Biochemist: The target is a GIY-YIG nuclease family protein from a Saprospiraceae bacterium: MMYYTYILHSTKQNRYYICYTNDIERRINEHNKKRVGYTKIADDWILVYKSEHEEKRSAMQEERKI

The starting minibinder is: DDEERLREYASATKEALGELIAEIVLRRHLDPDGNEDVEVRIRLRNGKRLPIMVSIELVESPEKFIELIRIVVDIDEQQ

Here is the predicted structure of the unmutated complex.
Amino acid sequence: MMYYTYILHSTKQNRYYICYTNDIERRINEHNKKRVGYTKIADDWILVYKSEHEEKRSAMQEERKI
Amino acid sequence: DDEERLREYASATKEALGELIAEIVLRRHLDPDGNEDVEVRIRLRNGKRLPIMVSIELVESPEKFIELIRIVVDIDEQQ
Repeated sequence: MMYYTYILHSTKQNRYYICYTNDIERRINEHNKKRVGYTKIADDWILVYKSEHEEKRSAMQEERKI
Repeated sequence: DDEERLREYASATKEALGELIAEIVLRRHLDPDGNEDVEVRIRLRNGKRLPIMVSIELVESPEKFIELIRIVVDIDEQQ
């Protein structure tokens, strides 16, 4: 299963956000619809970096419970 | 204990990236939905402030954290 570490930037807020996910397309859409945590403060989040992984790091194993 | 860990990450990052970073402070941030993030406040040596929010899950080791901060600084310079 593919996992991504990603970095978003909001020009309106002049802020960066760093997170990870196994479904980057869905997560970017959720960020811009203000449905997720911290990034709810803006609607102009743009992906500026991603790093792809084939395996989830063991410490990160499926603790996402939203 | 969590605050001490965050200070250790700030110190390690300042040590590793001191040529780029003048100051770095980490603060725990808990949003109303119960999600936990780390607020990273950076002042670069060129005077620019660089506010970053990181999911707590990615604050797993100083080495990985420093790598991610370096990437953000590099990206910000290209902007």

Structural biologist: Every structure and effect on binding here comes from computational prediction, not measurement.

Biochemist: What happens with D31N and L58F in the binder?

Structural biologist: Asp31 rests against the target's Gly37, and Leu58 against its Ile18, Cys19 and Tyr20. The pair is predicted to be about neutral, so the starting design remains our reference, the best so far. Asn31 adds a hydrogen bond to the target's Tyr38 backbone, but Phe58 keeps only Tyr20, and binder Asp33 loses its salt bridge to target Lys40. Gains and losses may cancel.

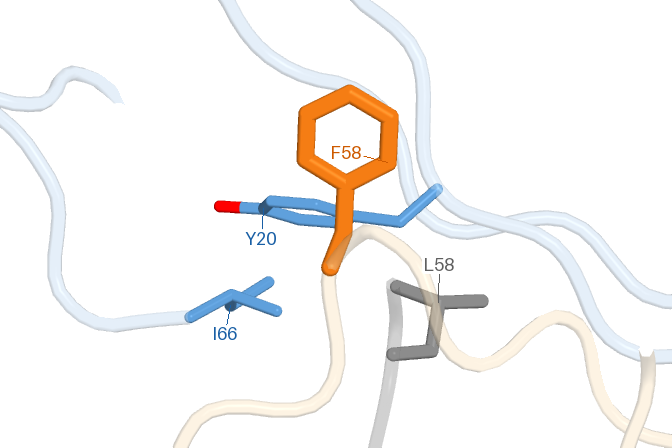
L58F near target Tyr20 and Ile66, with the old binder overlaid on the new pose, the old side chain gray, the new orange and target residues blue. The close-ups each come from a single predicted structure, whose polar contacts are dashed; the description keeps to bonds found in a majority of the models.

Biochemist: How about D33W, D37F and I52M?

Structural biologist: Asp33 pairs with target Lys40, Asp37 grazes target Tyr17 and Tyr38, and Ile52 lies against target Tyr16 and Ile18. This candidate is a comparable predicted binder and is not kept. Trp33 meets the target's Val36 and Phe37 its Tyr17 and Cys19, while Met52 keeps the same partners. The added packing perhaps just offsets the lost salt bridge and packing lost elsewhere.

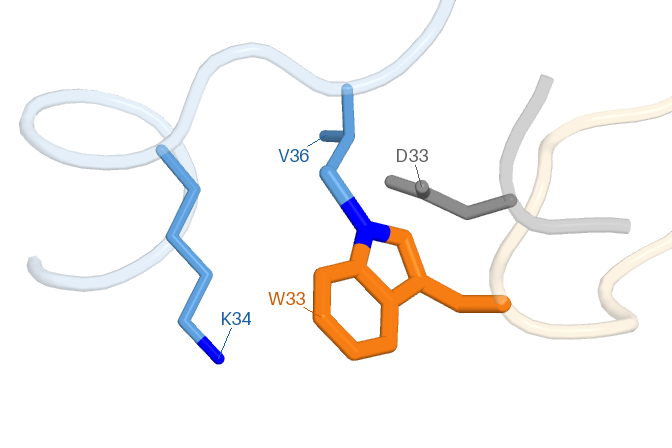
D33W near target Lys34 and Val36, with the old binder overlaid on the new pose.

Biochemist: And L50W with I52K?

Structural biologist: Both sit on the binder's third strand against target Tyr16, with Ile52 also reaching Ile18. The predicted effect is roughly neutral, and the reference stands. Lys52 hydrogen-bonds to target Asn14, which Trp50 only brushes. The binder shifts, losing a backbone hydrogen bond to Tyr16, but new contacts, including a salt bridge from its Glu39 to target Arg15, may compensate.

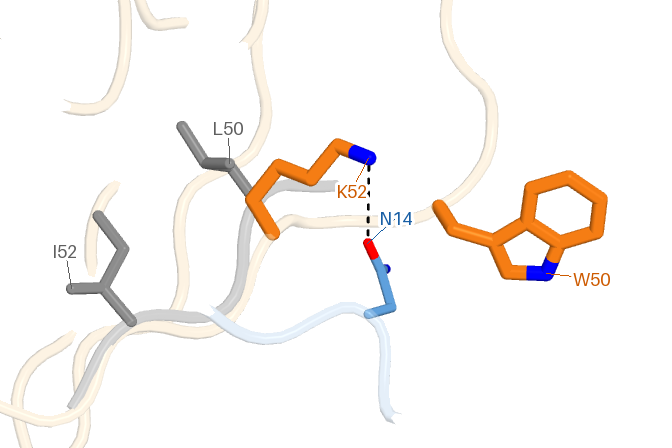
I52K and L50W near target Asn14, with the old binder overlaid on the new pose.

Biochemist: What do P51H and I75H do?

Structural biologist: Pro51 touches the target's Arg15 and pairs with its Tyr16 backbone. Ile75, on the second helix, contacts target Val48 and Tyr49. The candidate is a better predicted binder and becomes the reference. His51 adds a hydrogen bond to Arg15. His75 nestles among target His9, Tyr16 and Val48, hydrogen-bonding to Tyr16 as binder Asp76 stops doing so. A ring that both packs and hydrogen-bonds plausibly suits these partly polar surroundings, though either substitution could be responsible.

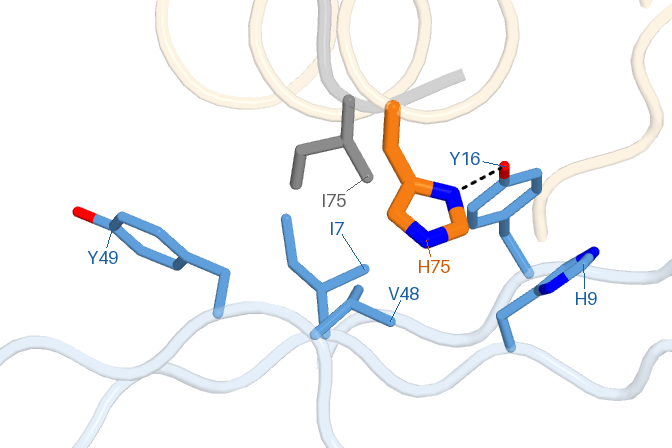
I75H among target Ile7, His9, Tyr16, Val48 and Tyr49.

Biochemist: Where do S55P and L58V lead?

Structural biologist: Ser55 pairs with the target's Ile18 backbone and touches its Cys19, while Leu58 now spans target Thr5, Ile18, Cys19 and Tyr20. Together they are predicted to be deleterious and are dropped. Pro55 still packs there but loses the backbone hydrogen bond, and Val58 hardly reaches Tyr20. Proline has no amide hydrogen to donate and valine is shorter than leucine, so both may contribute.

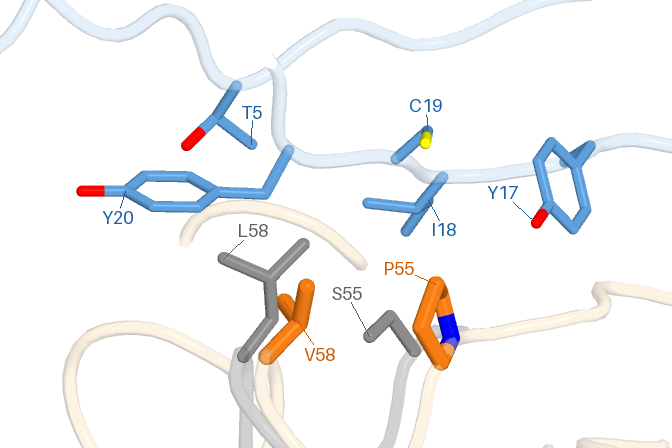
S55P and L58V beside target Thr5, Tyr17, Ile18, Cys19 and Tyr20.

Biochemist: What about M53V and V54L?

Structural biologist: Met53 makes backbone hydrogen bonds with the target's Tyr16 and Ile18 and leans on its Tyr17 and Tyr38. Val54 touches Ile18. Predicted binding is about unchanged, as is the set of partners for both residues, so the reference stays. Backbone pairing probably tolerates such modest hydrophobic exchanges.

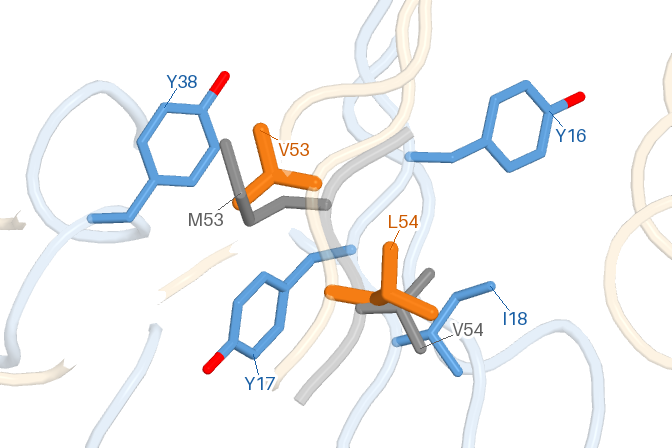
M53V and V54L against target Tyr16, Tyr17, Ile18 and Tyr38.

Biochemist: How do E19D, S55H and V72A fare?

Structural biologist: Glu19, on the first helix, has no stable target contact. Ser55 adjoins target Ile18 and Cys19, and Val72 touches target Ile7 and Tyr16. These substitutions are predicted to be beneficial, and all carry forward. His55 keeps the backbone bond and extends to target Tyr20, Ala72 retains only Tyr16, and Asp19 remains uninvolved. Binder Leu58 also gains target Met60, and Asp76 a backbone hydrogen bond to Tyr16. The histidine's extra packing may help, but its effect is not isolated.

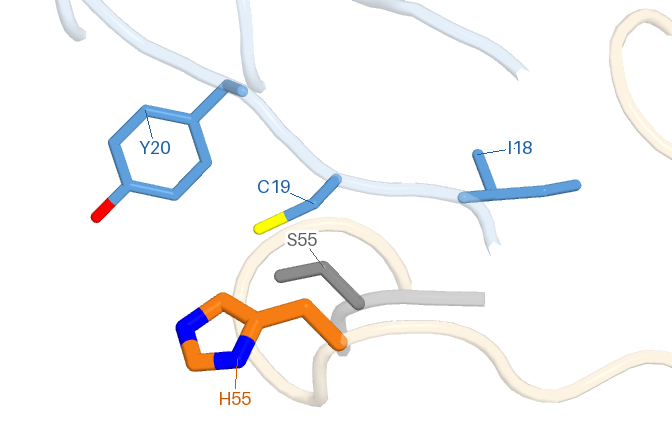
S55H beside target Ile18, Cys19 and Tyr20.

Biochemist: And K64R with L68I?

Structural biologist: On the second helix, Lys64 skims the target around Thr5 and Met60, while Leu68 sits against its Thr5, Ile7 and Ile18. The result is a poorer predicted binder, which is set aside. Arg64 stays peripheral, and Ile68 loses Thr5. Isoleucine branches nearer the backbone and may fit this patch less well.

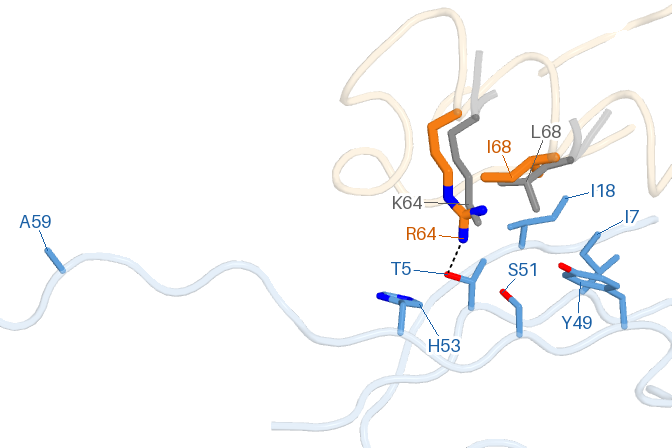
L68I and K64R near target Thr5, Ile7, Ile18, Ser51 and His53.

Biochemist: What comes of V54M, E63H and K64H?

Structural biologist: Val54 contacts target Ile18, whereas binder Glu63 and Lys64 only graze the target. The combination is predicted to be essentially neutral and is not adopted. Met54 still meets Ile18, His63 has no lasting contact, and His64 brushes target Thr5. Positions 63 and 64 seem to contribute little.

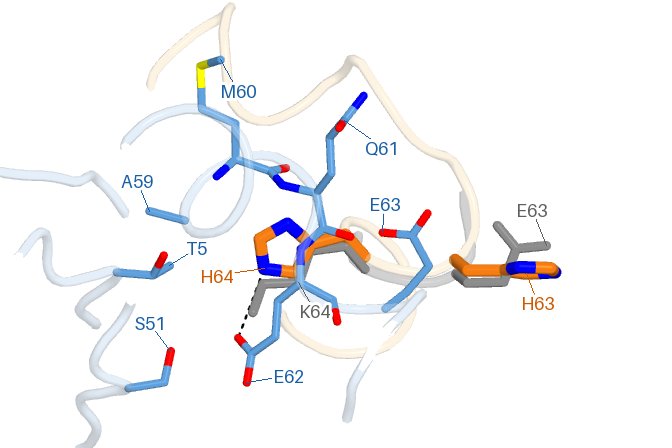
K64H and E63H near target Thr5, Ser51 and Ala59 through Glu63.

Biochemist: Suppose the substitutions are M53Y and L68Q?

Structural biologist: Met53's side chain lies on target Tyr17 and Tyr38, and Leu68's on target Thr5, Ile7 and Ile18. This pair is predicted to be deleterious, so the reference holds. Tyr53 preserves the backbone pairing but loses Tyr17, and Gln68 keeps only Ile18. A polar amide likely suits that largely hydrophobic patch poorly, although the tyrosine may share the blame.

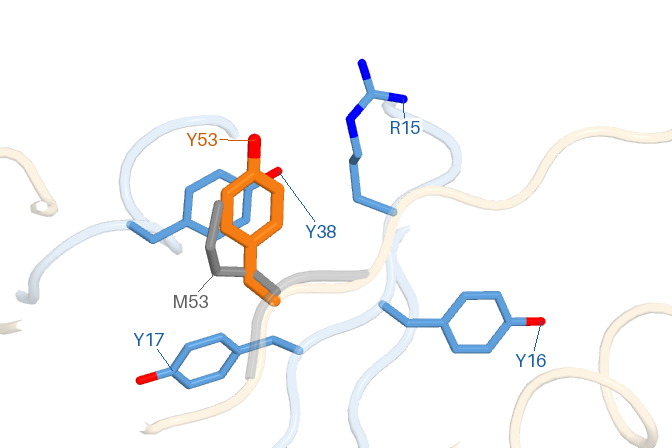
M53Y beside target Arg15, Tyr16, Tyr17 and Tyr38.

Biochemist: What of N35E, E63R and K64F?

Structural biologist: All three original residues make only glancing contacts, Asn35 with target Gly37. The candidate is a similar predicted binder and is not retained. Phe64 settles against target Thr5, Arg63 skims target Ile66, and Glu35 has no regular partner. Binder Leu58 loses target Met60, which may offset the added packing.

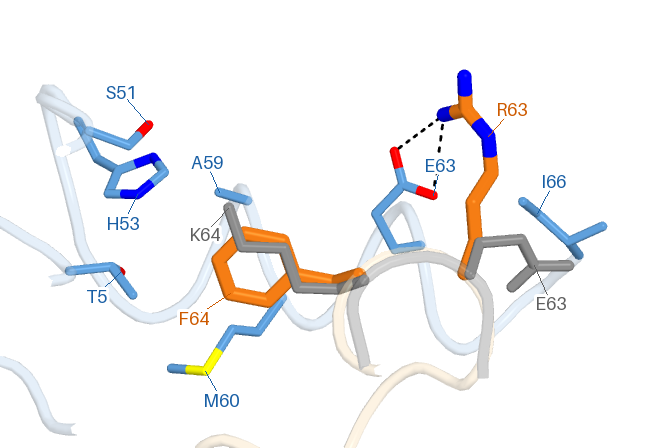
K64F and E63R near target Thr5, Met60, Glu63 and Ile66.

Biochemist: How about H29Y and D37H?

Structural biologist: His29, on the first strand, has no consistent target contact, and Asp37, on the second, scarcely reaches target Tyr17 and Tyr38. Here we get a better predicted binder, which becomes the reference. Tyr29 lies against Tyr38, and His37 both packs against Tyr17 and hydrogen-bonds to it. Binder Glu60 gains a salt bridge to target Lys56, although a hydrogen bond to target Tyr20 and packing against its Met60 disappear. Engaging Tyr17 and Tyr38 with rings probably helps, but neither substitution can be credited alone.

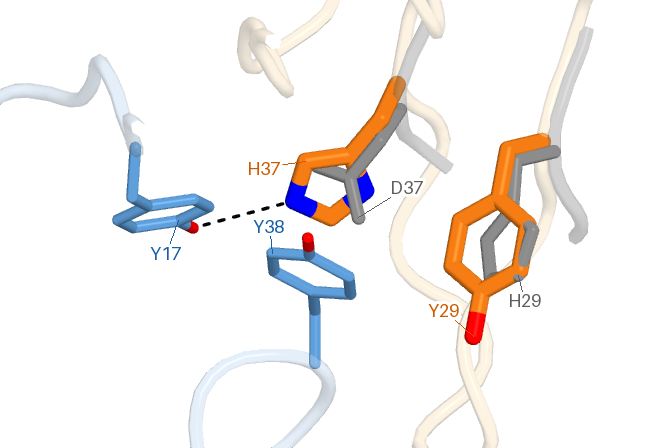
D37H and H29Y beside target Tyr17 and Tyr38.

Biochemist: What follows from V54I and E57Q?

Structural biologist: Val54 touches target Ile18, and Glu57 target Tyr20. The prediction is close to neutral, leaving the reference in place. Both replacements keep those partners, suggesting that the charge at 57 matters little. The salt bridge to target Lys56 vanishes without evident cost.

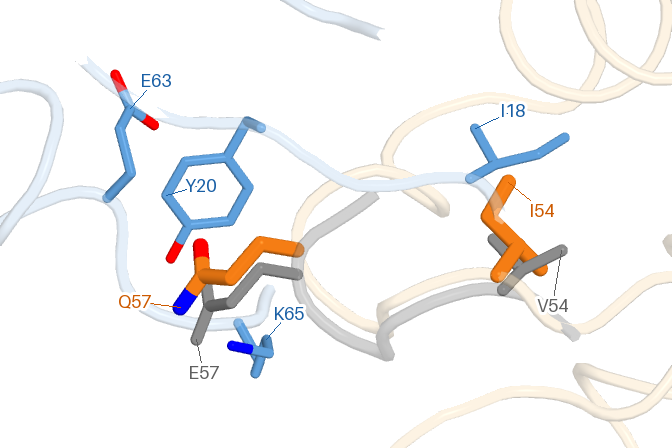
E57Q and V54I near target Ile18, Tyr20, Glu63 and Lys65.

Biochemist: And H37K, I52V and H75Q?

Structural biologist: His37 hydrogen-bonds to target Tyr17, and Ile52 contacts target Tyr16 and Ile18. His75 bonds to Tyr16 while touching target His9 and Val48. This is a poorer predicted binder and goes no further. Val52 keeps its partners, Lys37 packs without the hydrogen bond, and Gln75 retains only Val48. Losing the histidines' interactions is the likely cost, even though binder Asp76 gains contact with Tyr16.

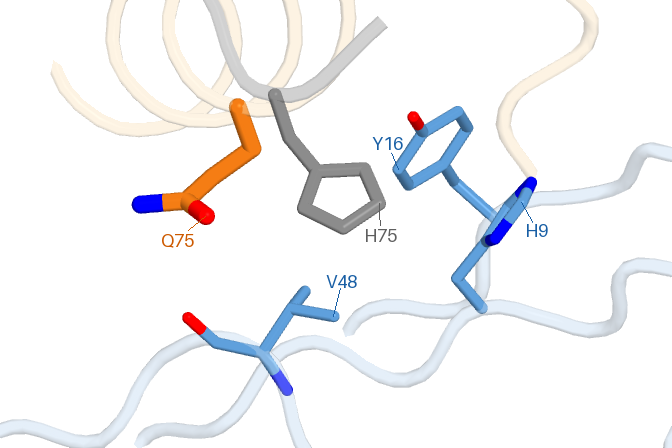
H75Q beside target His9, Tyr16 and Val48.

Biochemist: What happens with H37A and H55W?

Structural biologist: His37 engages the target's Tyr17, and His55 its Ile18, Cys19 and Tyr20. The pair is predicted to be strongly deleterious and is discarded. Ala37 makes no sustained contact. Trp55 keeps the backbone bond but trades Tyr20 for Tyr17, and the binder's loops lose polar links to target Gly37 and Lys56. Alanine is probably too short, and tryptophan may be too bulky to sit as histidine does.

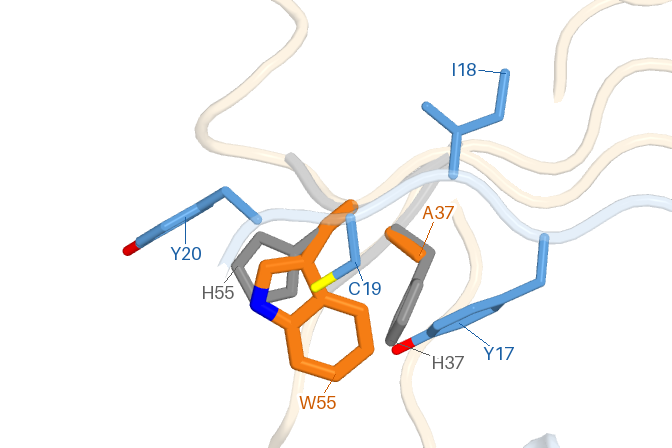
H55W and H37A beside target Tyr17, Ile18, Cys19 and Tyr20.

Biochemist: How do P32T, E60D and I71V compare?

Structural biologist: Pro32 touches target Gly37, Glu60 pairs with target Lys56, and Ile71 rests on target Ile7 and Tyr49. They give a roughly equivalent predicted binder, so the reference is unchanged. Thr32 hydrogen-bonds to target Lys40, the shorter Asp60 loses the salt bridge, and Val71 keeps its partners. The polar changes may balance.

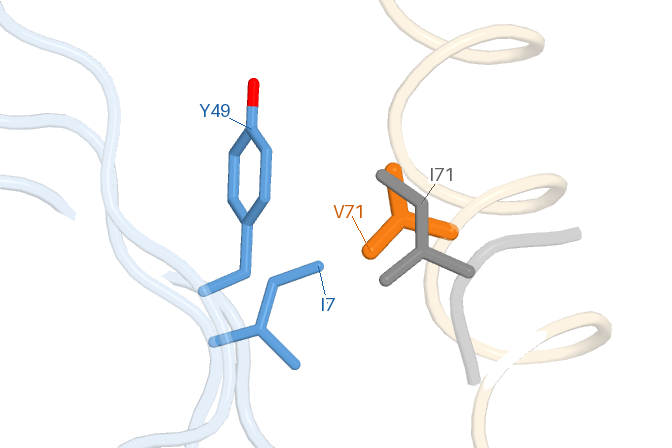
I71V against target Ile7 and Tyr49.

Biochemist: What about H51F, L58W and H75E?

Structural biologist: His51 contacts the target's Arg15 and Tyr16, Leu58 its Thr5 and Ile18 through Tyr20, and His75 its His9, Tyr16 and Val48. This candidate is a far poorer predicted binder and is rejected. The binder changes position, and although Phe51 keeps its partners, Trp58 has no stable contact and Glu75 holds only Val48. Tryptophan may not fit leucine's space, and glutamate probably cannot replace the ring's packing.

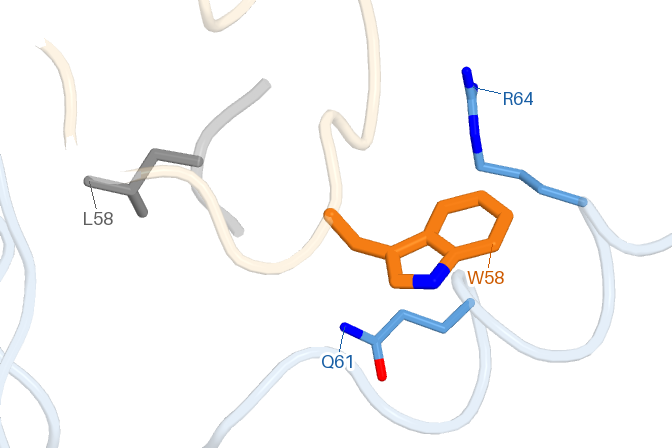
L58W near target Gln61 and Arg64, with the old binder overlaid on the new pose.

Biochemist: Which design comes out best overall?

Structural biologist: The one carrying E19D, H29Y, D37H, P51H, S55H, V72A and I75H. It is a far better predicted binder than the start, with a confidently modelled interface: DDEERLREYASATKEALGDLIAEIVLRRYLDPDGNEHVEVRIRLRNGKRLHIMVHIELVESPEKFIELIRIAVDHDEQQ

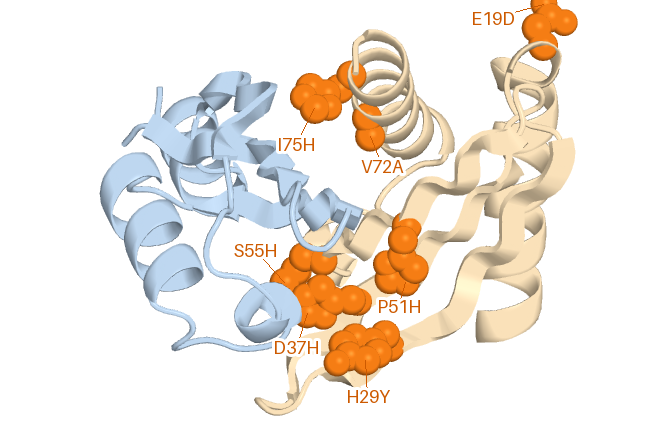
The final complex, with the target pale blue, the binder pale orange and side chains that differ from the start as orange spheres.

Biochemist: So what does this target want from a binder?

Structural biologist: The predictions favor a strand whose backbone, at binder positions 51, 53 and 55, pairs with target Tyr16 and Ile18. Around it they favor medium-sized hydrophobic side chains, notably the binder's Leu58 and Leu68 near target Thr5 and Ile18. They also favor polar rings against the target's tyrosines: binder His75 at Tyr16, His37 at Tyr17, His55 at Tyr20 and Tyr29 at Tyr38. Binder positions 52, 53, 54 and 71 accept modest hydrophobic exchanges, while 63 and 64 look permissive.

The things to avoid in the binder appear to be proline or tryptophan at 55, valine or tryptophan at 58, isoleucine or glutamine at 68, alanine or lysine at 37, and glutamine or glutamate at 75. Because the substitutions come in groups, each of these preferences remains an inference.